# Reading a Nanobody Interface, Swap by Swap

The target is the transposase from Leyella lascolaii, possibly a single domain of it, and the binder is a nanobody.

Target sequence: MQDMFHDQYRVSSTRVDWTDYECGIYFITICTAGKEHCFGEVEDDIEPRMVLSELGKHLEECWYDMPLHFTFVEPGPFVVMPNHMHGVVIMNDDNTATHDFTTQQSNVFGPQSRNLASVVRGLKVGVTKYARRHGIPFAWQPRYFEHIVRNQKDLNRITLYIERNVTVWAMKGEEYEESWMENVVLR

Starting binder sequence: QVQLQESGGGLVQPGGSLRLSCAASGRTYIFQTAGWFRQAPGKGREFVASINLFTGRTDYTDSVKGRFTISRDNAKNTMYLQMNNLKPEDTATYYCARSRSITLSSREDYYEHWGQGTQVTVSS

Predicted starting complex, target first:
């Protein structure tokens, strides 16, 4: 039985040189408390689009500013939805860091989950501080979803999921989008 | 900051072809969307084509489908617009644009970075 969504994007995607990303690639989802639409709304006037709130715009800024705070991080595919975000965090090998051989060896090939948790915490704090500063009611759901991106096929599926997120929300609603995410990452 | 530079514009007869290039310099990422817009004198800027730089998925305005092809060469940080079977109504200043978002969009306000434009004139 043919999976039309998977067939649509296998041929056209840019090939990633996985030797450049051996330290880890992570798909994350971070949700607002109570699924509140703090980041804006999806509108469908000419085409489905996400209309970002001021807080949503700030989340986007925090996302692209990650390398300023974490030099080993490259921001990958990303979307802001009304009550959550999806993103791919790319952890580069720390080969461009300082040459402190003794401390670097203990962390170079160790668990990247501690580094990811720090990155996610930084994103969460950046948005929370902005909300507080501007009198915007806001809280994150505790924790976050993470999935290790294992190979090119996985990355292609997740990237298409992110690219299509706004359209699918507009057509089929939030509840379908959540189920669709589980199917994409569980494959 | 990313900087965009168009090239390849010029004067061409109806039915002719041109290939526009958009070179990106500075900080660039392949997990983004790029597009071409055009503006004829006295008119607003209108969408022509967009491409997801990673997946290669594309979208086109109806009036150019089958005649124009958007493409990219990520190794060169360059996007292209191949324009075939050009018509007088294609005469415009063409702008390349780039969005941090990977979602394809025909909307001008999705794009944060713009080139300075290159003139395409289709005249007999």
């Amino acid at each position: 039985m043919q999976d039309m969504f998977h067939d649509q994007y296998r041929v056209s995607s840019t090939r990633v040189d996985w030797t450049d990303y051996e330290c880890g690639i992570y798909f994350i989802t971070i949700c607002t408390a109570g699924k509140e639409h703090c980041f804006g709304e999806v509108e469908d006037d000419i085409e489905p689009r996400m209309v970002l709130s001021e807080l949503g715009k700030h989340l986007e800024e925090c996302w692209y500013d990650m390398p300023l705070h974490f030099t080993f991080v490259e921001p990958g595919p990303f979307v802001v939805m009304p009550n959550h975000m999806h993103g791919v965090v790319i952890m580069n090998d720390d080969n461009t860091a300082t040459h402190d051989f003794t401390t670097q060896q203990s962390n170079v090939f160790g668990p990247q989950s501690r580094n990811l948790a720090s990155v996610v915490r930084g994103l969460k704090v950046g948005v929370t501080k902005y909300a507080r500063r501007h009198g915007i009611p806001f809280a994150w759901q505790p924790r976050y979803f993470e999935h290790i991106v294992r190979n090119q096929k996985d990355l292609n599926r997740i990237t298409l999921y992110i690219e299509r997120n706004v359209t699918v929300w507009a057509m089929k609603g939030e509840e379908y989008e959540e189920s669709w995410m589980e199917n994409v990452v569980l494959r | 900051q990313v900087q965009l530079q168009e090239s390849g514009g010029g004067l061409v007869q109806p039915g002719g072809s041109l290939r526009l290039s958009c070179a990106a310099s500075g900080r660039t990422y392949i997990f983004q969307t790029a597009g071409w817009f055009r503006q004829a004198p006295g008119k607003g800027r209108e969408f022509v084509a967009s491409i997801n730089l990673f997946t290669g998925r594309t979208d086109y305005t109806d009036s150019v489908k089958g005649r124009f092809t958007i493409s990219r060469d990520n190794a060169k940080n360059t996007m292209y617009l191949q324009m075939n079977n050009l018509k007088p109504e294609d005469t415009a200043t063409y702008y390349c644009a780039r969005s941090r978002s990977i979602t394809l969009s025909s909307r001008e306000d999705y794009y944060e970075h713009w080139g300075q434009g290159t003139q395409v004139t289709v005249s007999s």

Every verdict on binding here comes from computed interface scores, and every structure is computed too; nothing is measured in the laboratory.

## F54Y and Y110R

Problem: Position 54 lies in the binder's CDR2 and position 110 in its CDR3. Does the variant with F54Y and Y110R outperform the starting design in predicted binding?

Solution: Yes, it is predicted to outperform by a large margin, and it becomes the baseline. Phe54 packs on the target's Thr14, Val16, Leu155 and Thr159. Tyr54 keeps much of that packing and adds hydrogen bonds to Gln152 and Asn156, probably because its hydroxyl offers polarity that phenylalanine lacks. Tyr110 packs on target Arg49, whereas Arg110 forms a salt bridge with Glu60. Binder Arg100 gives up its own bridge to Glu60. The two swaps share the credit.

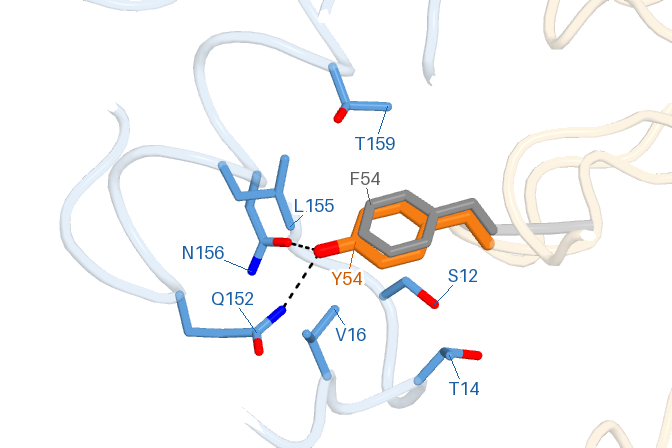
F54Y in close-up, with the old side chain gray, the new one orange and the target's Ser12, Thr14, Val16, Gln152, Leu155, Asn156 and Thr159 blue. Each close-up shows one of several predicted models, with close polar atoms joined by dashes; some don't hold up in repeat predictions, and the text doesn't count them.

## R100I and D109E

Problem: Both positions sit in CDR3. Is the effect of R100I plus D109E on predicted affinity positive, negative or null?

Solution: Positive, by a plain margin in the prediction, so both swaps join the baseline. Arg100 packs on the target's Tyr64 and pairs with Glu61. Ile100 loses that salt bridge but packs on Glu60, Tyr64 and Phe78; a greasy side chain plausibly suits the two aromatic rings. Position 109 has no steady contact before or after. The pose also shifts, and binder Arg27 now meets Tyr64, so the gain cannot be pinned on one residue.

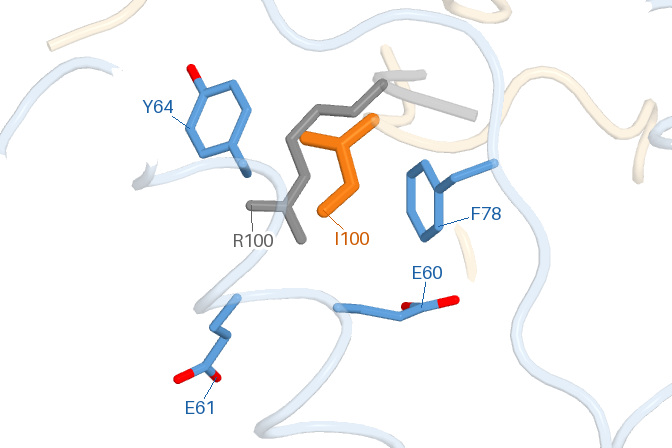
R100I in close-up, with the target's Glu60, Glu61, Tyr64 and Phe78.

## F31L, T55M and I102H

Problem: These swaps touch CDR1, CDR2 and CDR3 in turn. Characterise their joint effect on predicted binding to the target.

Solution: Unfavourable: predicted binding suffers badly, and the baseline stands. In the baseline, Phe31 packs on the target's Gly76, Pro77, Ile90 and Leu155, Thr55 on Tyr9, and Ile102 on Pro77. The model cannot place the new variant reliably, so there are no new contacts to compare. One possible factor is that histidine is more polar than the isoleucine it replaces beside Pro77.

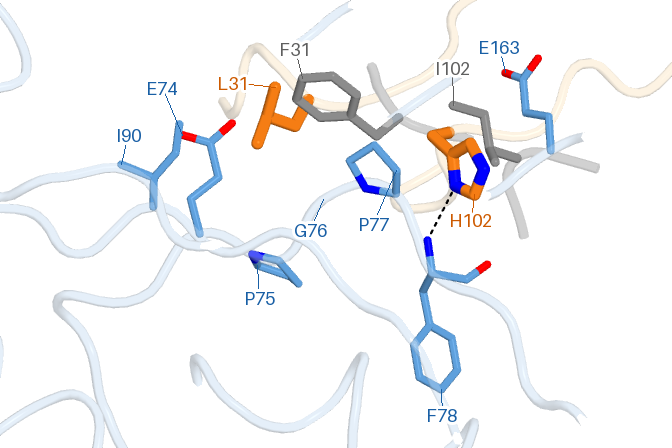
F31L and I102H in close-up, with the target's Glu74, Pro75, Gly76, Pro77, Phe78, Ile90 and Glu163.

## S101V and R107K

Problem: Two more CDR3 positions change. Honestly, is the pair S101V and R107K bad news for predicted binding?

Solution: Yes, predicted binding suffers by a large margin, and the baseline is unchanged. Ser101 only grazes the target's Phe78. Arg107 packs on target Arg49 despite the matching positive charges, and lysine would keep that charge. The variant has no dependable modelled position, and the old contacts do not explain so large a drop.

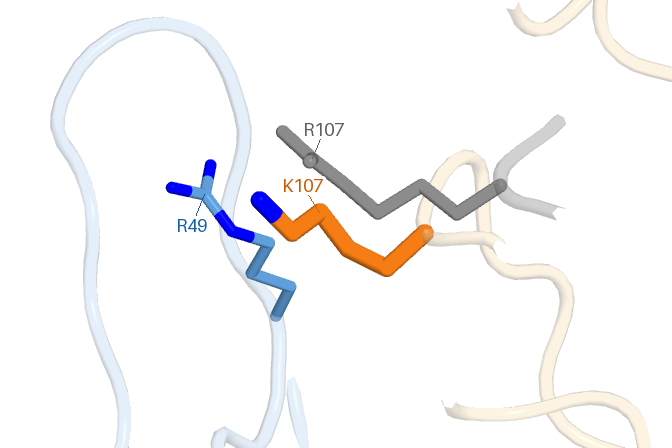
R107K in close-up, with the target's Arg49.

## I100R and E112Q

Problem: Position 100 returns to arginine, and a second CDR3 residue loses its charge. Hypothetically, would I100R with E112Q make this binder better or worse at binding the target, as predicted?

Solution: Worse, by a plain margin in the prediction, so neither swap is kept. Arg100 gains salt bridges with the target's Glu60 and Glu61 and still packs on Tyr64, but the packing on Phe78 goes. Gln112 removes a like charge near Glu60. The pose shifts and binder Arg27 loses its contacts with Tyr64. It seems the new charge pairs do not repay the lost packing.

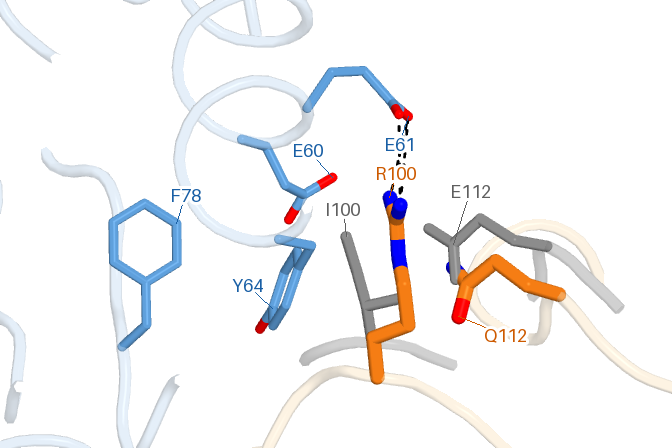
I100R and E112Q in close-up, with the target's Glu60, Glu61, Tyr64 and Phe78.

## T33S, T55V and E112Q

Problem: E112Q returns in new company, with T33S in CDR1 and T55V in CDR2. Will the trio let the binder engage the target more strongly, by prediction?

Solution: Yes, more strongly by a plain predicted margin, and all three swaps enter the baseline. Position 33 has no steady contact either way. Thr55 packs on the target's Tyr9, while Val55 only brushes Glu163. Gln112 lightly touches Glu60, where losing a like charge may help. The pose shifts, bringing binder His113 onto Tyr64. No single swap can claim the gain.

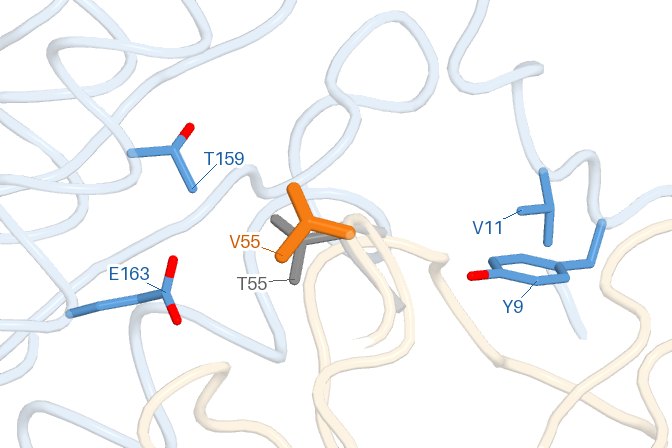
T55V in close-up, with the target's Tyr9, Val11, Thr159 and Glu163.

## I102L, T103V and R107W

Problem: All three positions are in CDR3. Does this variant outperform the baseline in predicted binding?

Solution: No, it is predicted to underperform by a plain margin, and the baseline holds. Locally, little looks amiss: Leu102 keeps the target's Pro77 and adds Glu163, Val103 repeats threonine's light touches, and Trp107 still packs on Arg49. Elsewhere the pose shifts, and binder Phe31 loses Leu155 while Tyr54 loses its packing on Asn156. Those distant losses may be the cost.

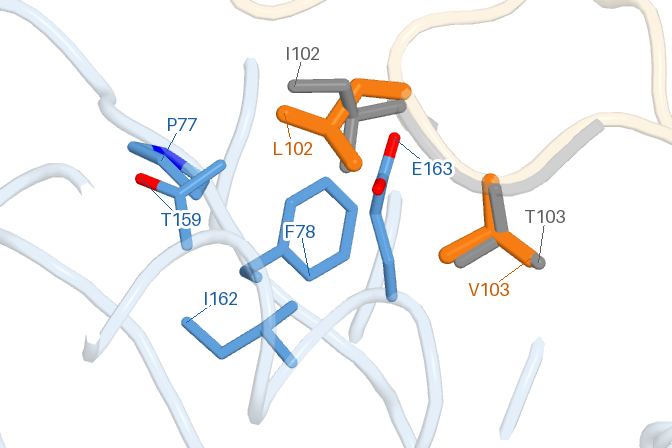
I102L and T103V in close-up, with the target's Pro77, Phe78, Thr159, Ile162 and Glu163.

## Y29M and I100K

Problem: One swap is in CDR1, the other in CDR3. Is the effect of Y29M plus I100K on predicted affinity positive, negative or null?

Solution: Negative, and the predicted loss is large; the baseline remains. Tyr29 packs on the target's Tyr64, Glu74 and Pro75, and Met29 keeps only the last two. Lys100 still packs on Tyr64 but loses Glu60 and Phe78, perhaps because a charged side chain suits that greasy contact poorly. Binder Arg27 also loses Tyr64. New CDR2 contacts do not offset this in the prediction.

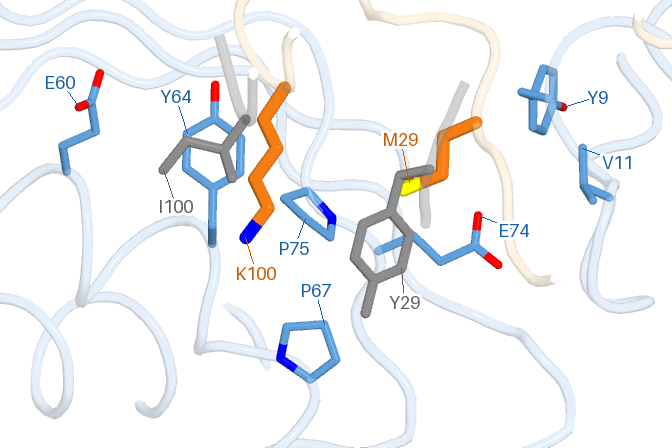
Y29M and I100K in close-up, with the target's Tyr9, Val11, Glu60, Tyr64, Pro67, Glu74 and Pro75.

## Y29S and S101P

Problem: Position 29 changes again, now alongside CDR3 position 101. Characterise the effect of Y29S and S101P on predicted binding.

Solution: Unfavourable: predicted binding suffers by a large margin, and neither swap is carried forward. Ser29 makes a hydrogen bond to the target's Glu74 but gives up tyrosine's packing on Tyr64 and Pro75, probably because it is too small to replace the ring. Pro101 packs on Tyr64 instead of Phe78, and binder Arg27 loses Tyr64 as the pose shifts.

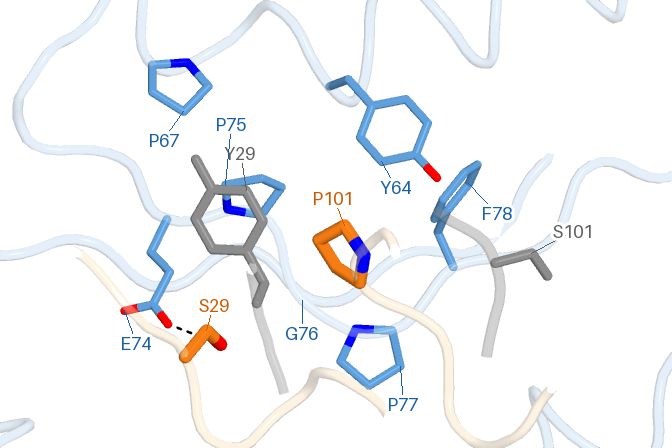
Y29S and S101P in close-up, with the target's Tyr64, Pro67, Glu74, Pro75, Gly76, Pro77 and Phe78.

## Y29T, F31D and I102R

Problem: Two CDR1 residues and one CDR3 residue change together. Plainly put, are these swaps bad news for predicted binding?

Solution: Yes, predicted binding falls by a large margin, and the baseline stays. The variant cannot be positioned with confidence, so only the old contacts are informative. Phe31 packs on the target's Gly76, Pro77, Ile90 and Leu155, and Ile102 on Pro77. Aspartate and arginine would put charge against these mostly nonpolar neighbours, a likely handicap.

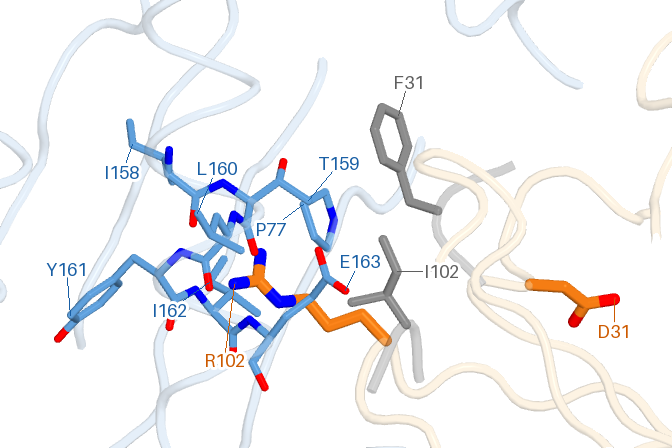
I102R and F31D laid onto the earlier design's pose, with the target's Pro77, Ile158, Thr159, Leu160, Tyr161, Ile162 and Glu163.

## R107S and R110D

Problem: Two CDR3 arginines are replaced. Hypothetically, would R107S with R110D make predicted binding better or worse?

Solution: Worse, by a large predicted margin, so the arginines stay. Arg110 forms a salt bridge with the target's Glu60, and Arg107 packs on Arg49. No trustworthy pose emerges for the variant, but Asp110 would probably set negative against negative at Glu60.

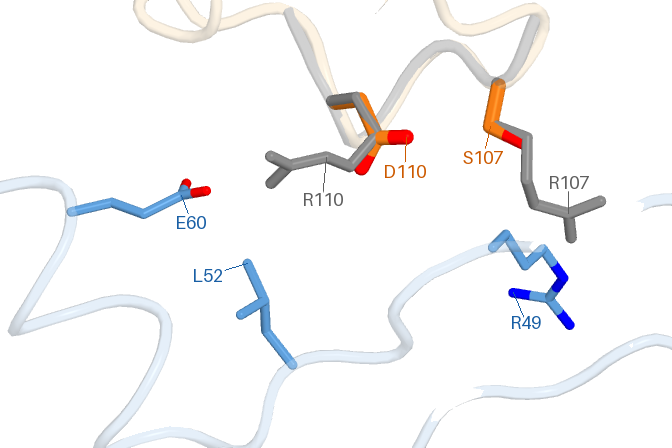
R107S and R110D laid onto the earlier design's pose, with the target's Arg49, Leu52 and Glu60.

## G26D and S101I

Problem: Position 26 is in CDR1, position 101 in CDR3. Will G26D and S101I let the binder engage the target more strongly, by prediction?

Solution: No, much less strongly in the prediction, and the baseline is kept. Gly26 has no steady contact, while Ser101 packs on the target's Phe78. The variant's placement is too uncertain to read, and the contacts leave the loss unexplained.

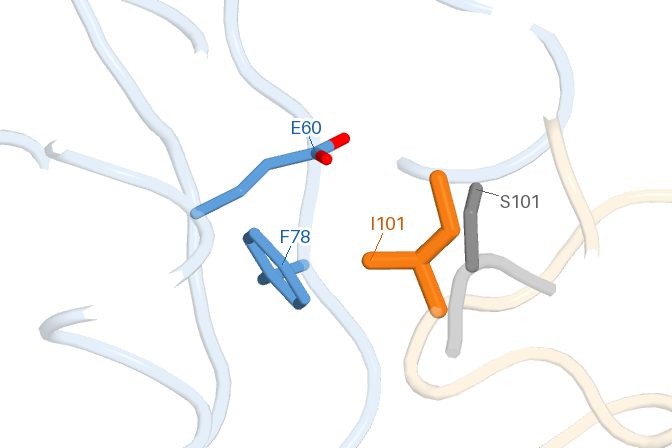
S101I in close-up, with the target's Glu60 and Phe78.

## Y54F, I100R and R110Y

Problem: Three positions revert to their starting residues. Does this variant outperform the baseline in predicted binding?

Solution: No, it is predicted to underperform by a large margin, and the baseline stands. Phe54 packs widely, from the target's Thr14 to Thr159, but lacks tyrosine's hydrogen bonds to Gln152 and Asn156. Arg100 bridges to Glu60 yet loses Phe78. Tyr110 bonds to the backbone of Met50 in place of arginine's salt bridge with Glu60. Losing polar and charged partners may matter here, though the three swaps cannot be separated.

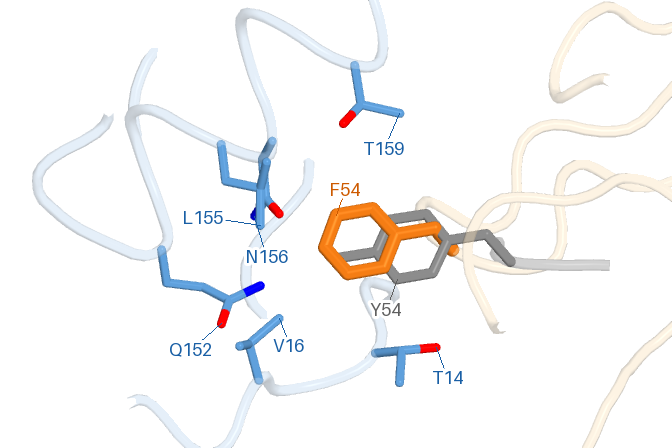
Y54F in close-up, with the target's Thr14, Val16, Gln152, Leu155, Asn156 and Thr159.

## R27S, F31L and I100V

Problem: Two CDR1 swaps join one in CDR3. Is their combined effect on predicted affinity positive, negative or null?

Solution: Negative, with a large predicted loss, so none is adopted. Arg27 forms a salt bridge with the target's Asp65 and also contacts Tyr64 and Leu68; uncharged serine cannot keep that bridge, which may contribute. Phe31 and Ile100 also give way to smaller side chains. The model offers no firm pose to test this.

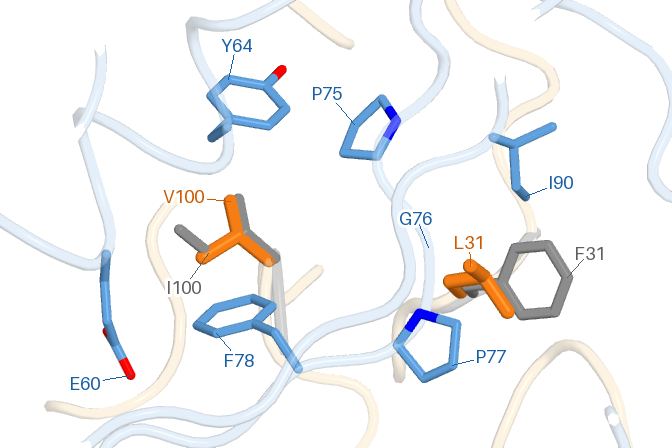
F31L and I100V laid onto the earlier design's pose, with the target's Glu60, Tyr64, Pro75, Gly76, Pro77, Phe78 and Ile90.

## F31Y, I100M and H113K

Problem: One CDR1 and two CDR3 positions change. Characterise the effect of this trio on predicted binding.

Solution: Unfavourable: predicted binding drops by a large margin, and the baseline persists. Tyr31 keeps the target's Gly76, Pro77 and Ile90 but loses Leu155. Met100 keeps Glu60 and Tyr64 but loses Phe78. Lys113 drops histidine's packing on Tyr64, perhaps for want of an aromatic ring. Binder Arg27 loses Tyr64 too, and scattered new contacts do not compensate in the prediction.

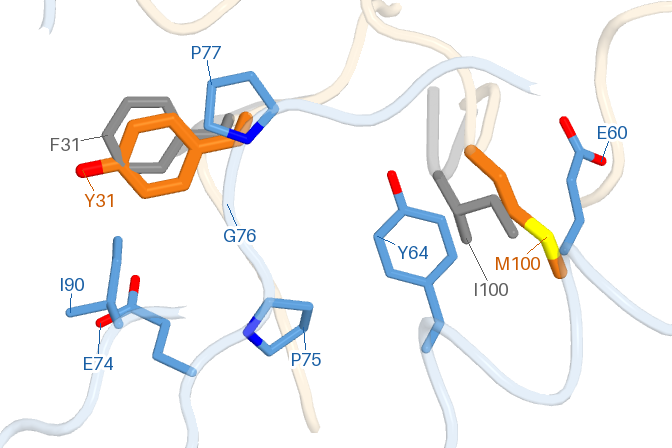
F31Y and I100M in close-up, with the target's Glu60, Tyr64, Glu74, Pro75, Gly76, Pro77 and Ile90.

## T28V, Y29D and R57N

Problem: Two neighbours in CDR1 change with one residue in CDR2. Frankly, are these swaps bad news for predicted binding?

Solution: Yes, predicted binding suffers by a large margin, and the baseline is retained. Thr28 only skims the target's Tyr9 and Val11. Tyr29 packs on Tyr64, Glu74 and Pro75, and Arg57 forms a salt bridge with Glu163. Without a reliable pose the cause stays open, but Asp29 would probably face like charge at Glu74, and Asn57 cannot keep a salt bridge.

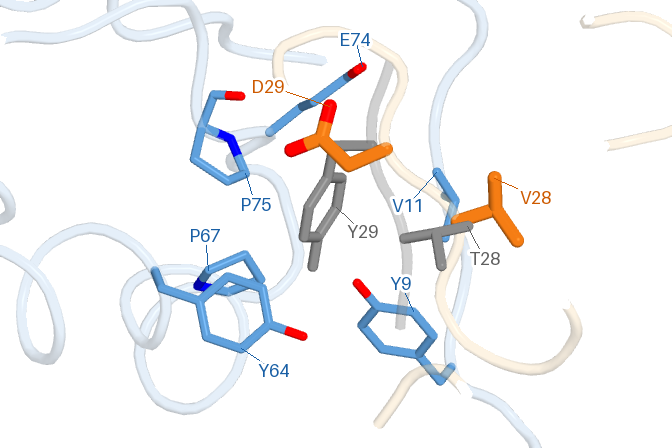
Y29D and T28V laid onto the earlier design's pose, with the target's Tyr9, Val11, Tyr64, Pro67, Glu74 and Pro75.

## The overall best

The best predicted design is the one reached with T33S, T55V and E112Q, which also carries F54Y, Y110R, R100I and D109E. Its predicted gain over the start is large.

Final binder sequence: QVQLQESGGGLVQPGGSLRLSCAASGRTYIFQSAGWFRQAPGKGREFVASINLYVGRTDYTDSVKGRFTISRDNAKNTMYLQMNNLKPEDTATYYCARSISITLSSREERYQHWGQGTQVTVSS

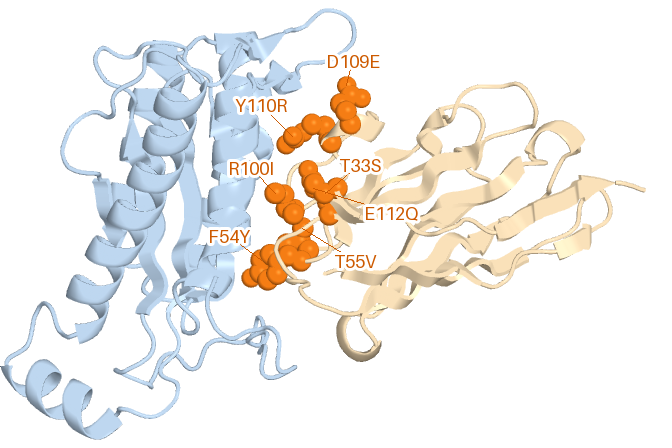
The whole final complex, with the target pale blue, the binder pale orange and the side chains that differ from the start shown as orange spheres.

## What this target wants from a binder

The predictions favor aromatic residues in CDR1: Tyr29 against the target's Tyr64, Glu74 and Pro75, and Phe31 against Gly76, Pro77, Ile90 and Leu155. Even Tyr31 appears only in a weaker variant. In CDR3 they favor greasy Ile100 beside Tyr64 and Phe78, and Ile102 on Pro77. Arginine, lysine, valine and methionine at 100 all sit in losing combinations.

Polar and charged partners matter as well. Tyr54 suits Gln152 and Asn156, while Arg27, Arg57 and Arg110 answer Asp65, Glu163 and Glu60. Arg107 is a puzzle: it lies near like-charged Arg49, yet lysine, tryptophan and serine all appear in variants predicted to be weaker. Ser101 likewise has no successful replacement here.

What to avoid, on this evidence, is acidic side chains near Glu60 or Glu74, charge against the Pro77 and Ile90 surface, and trading the packing of Ile100 for a salt bridge. These lessons stay tentative, because every step combines swaps and no position is tested alone.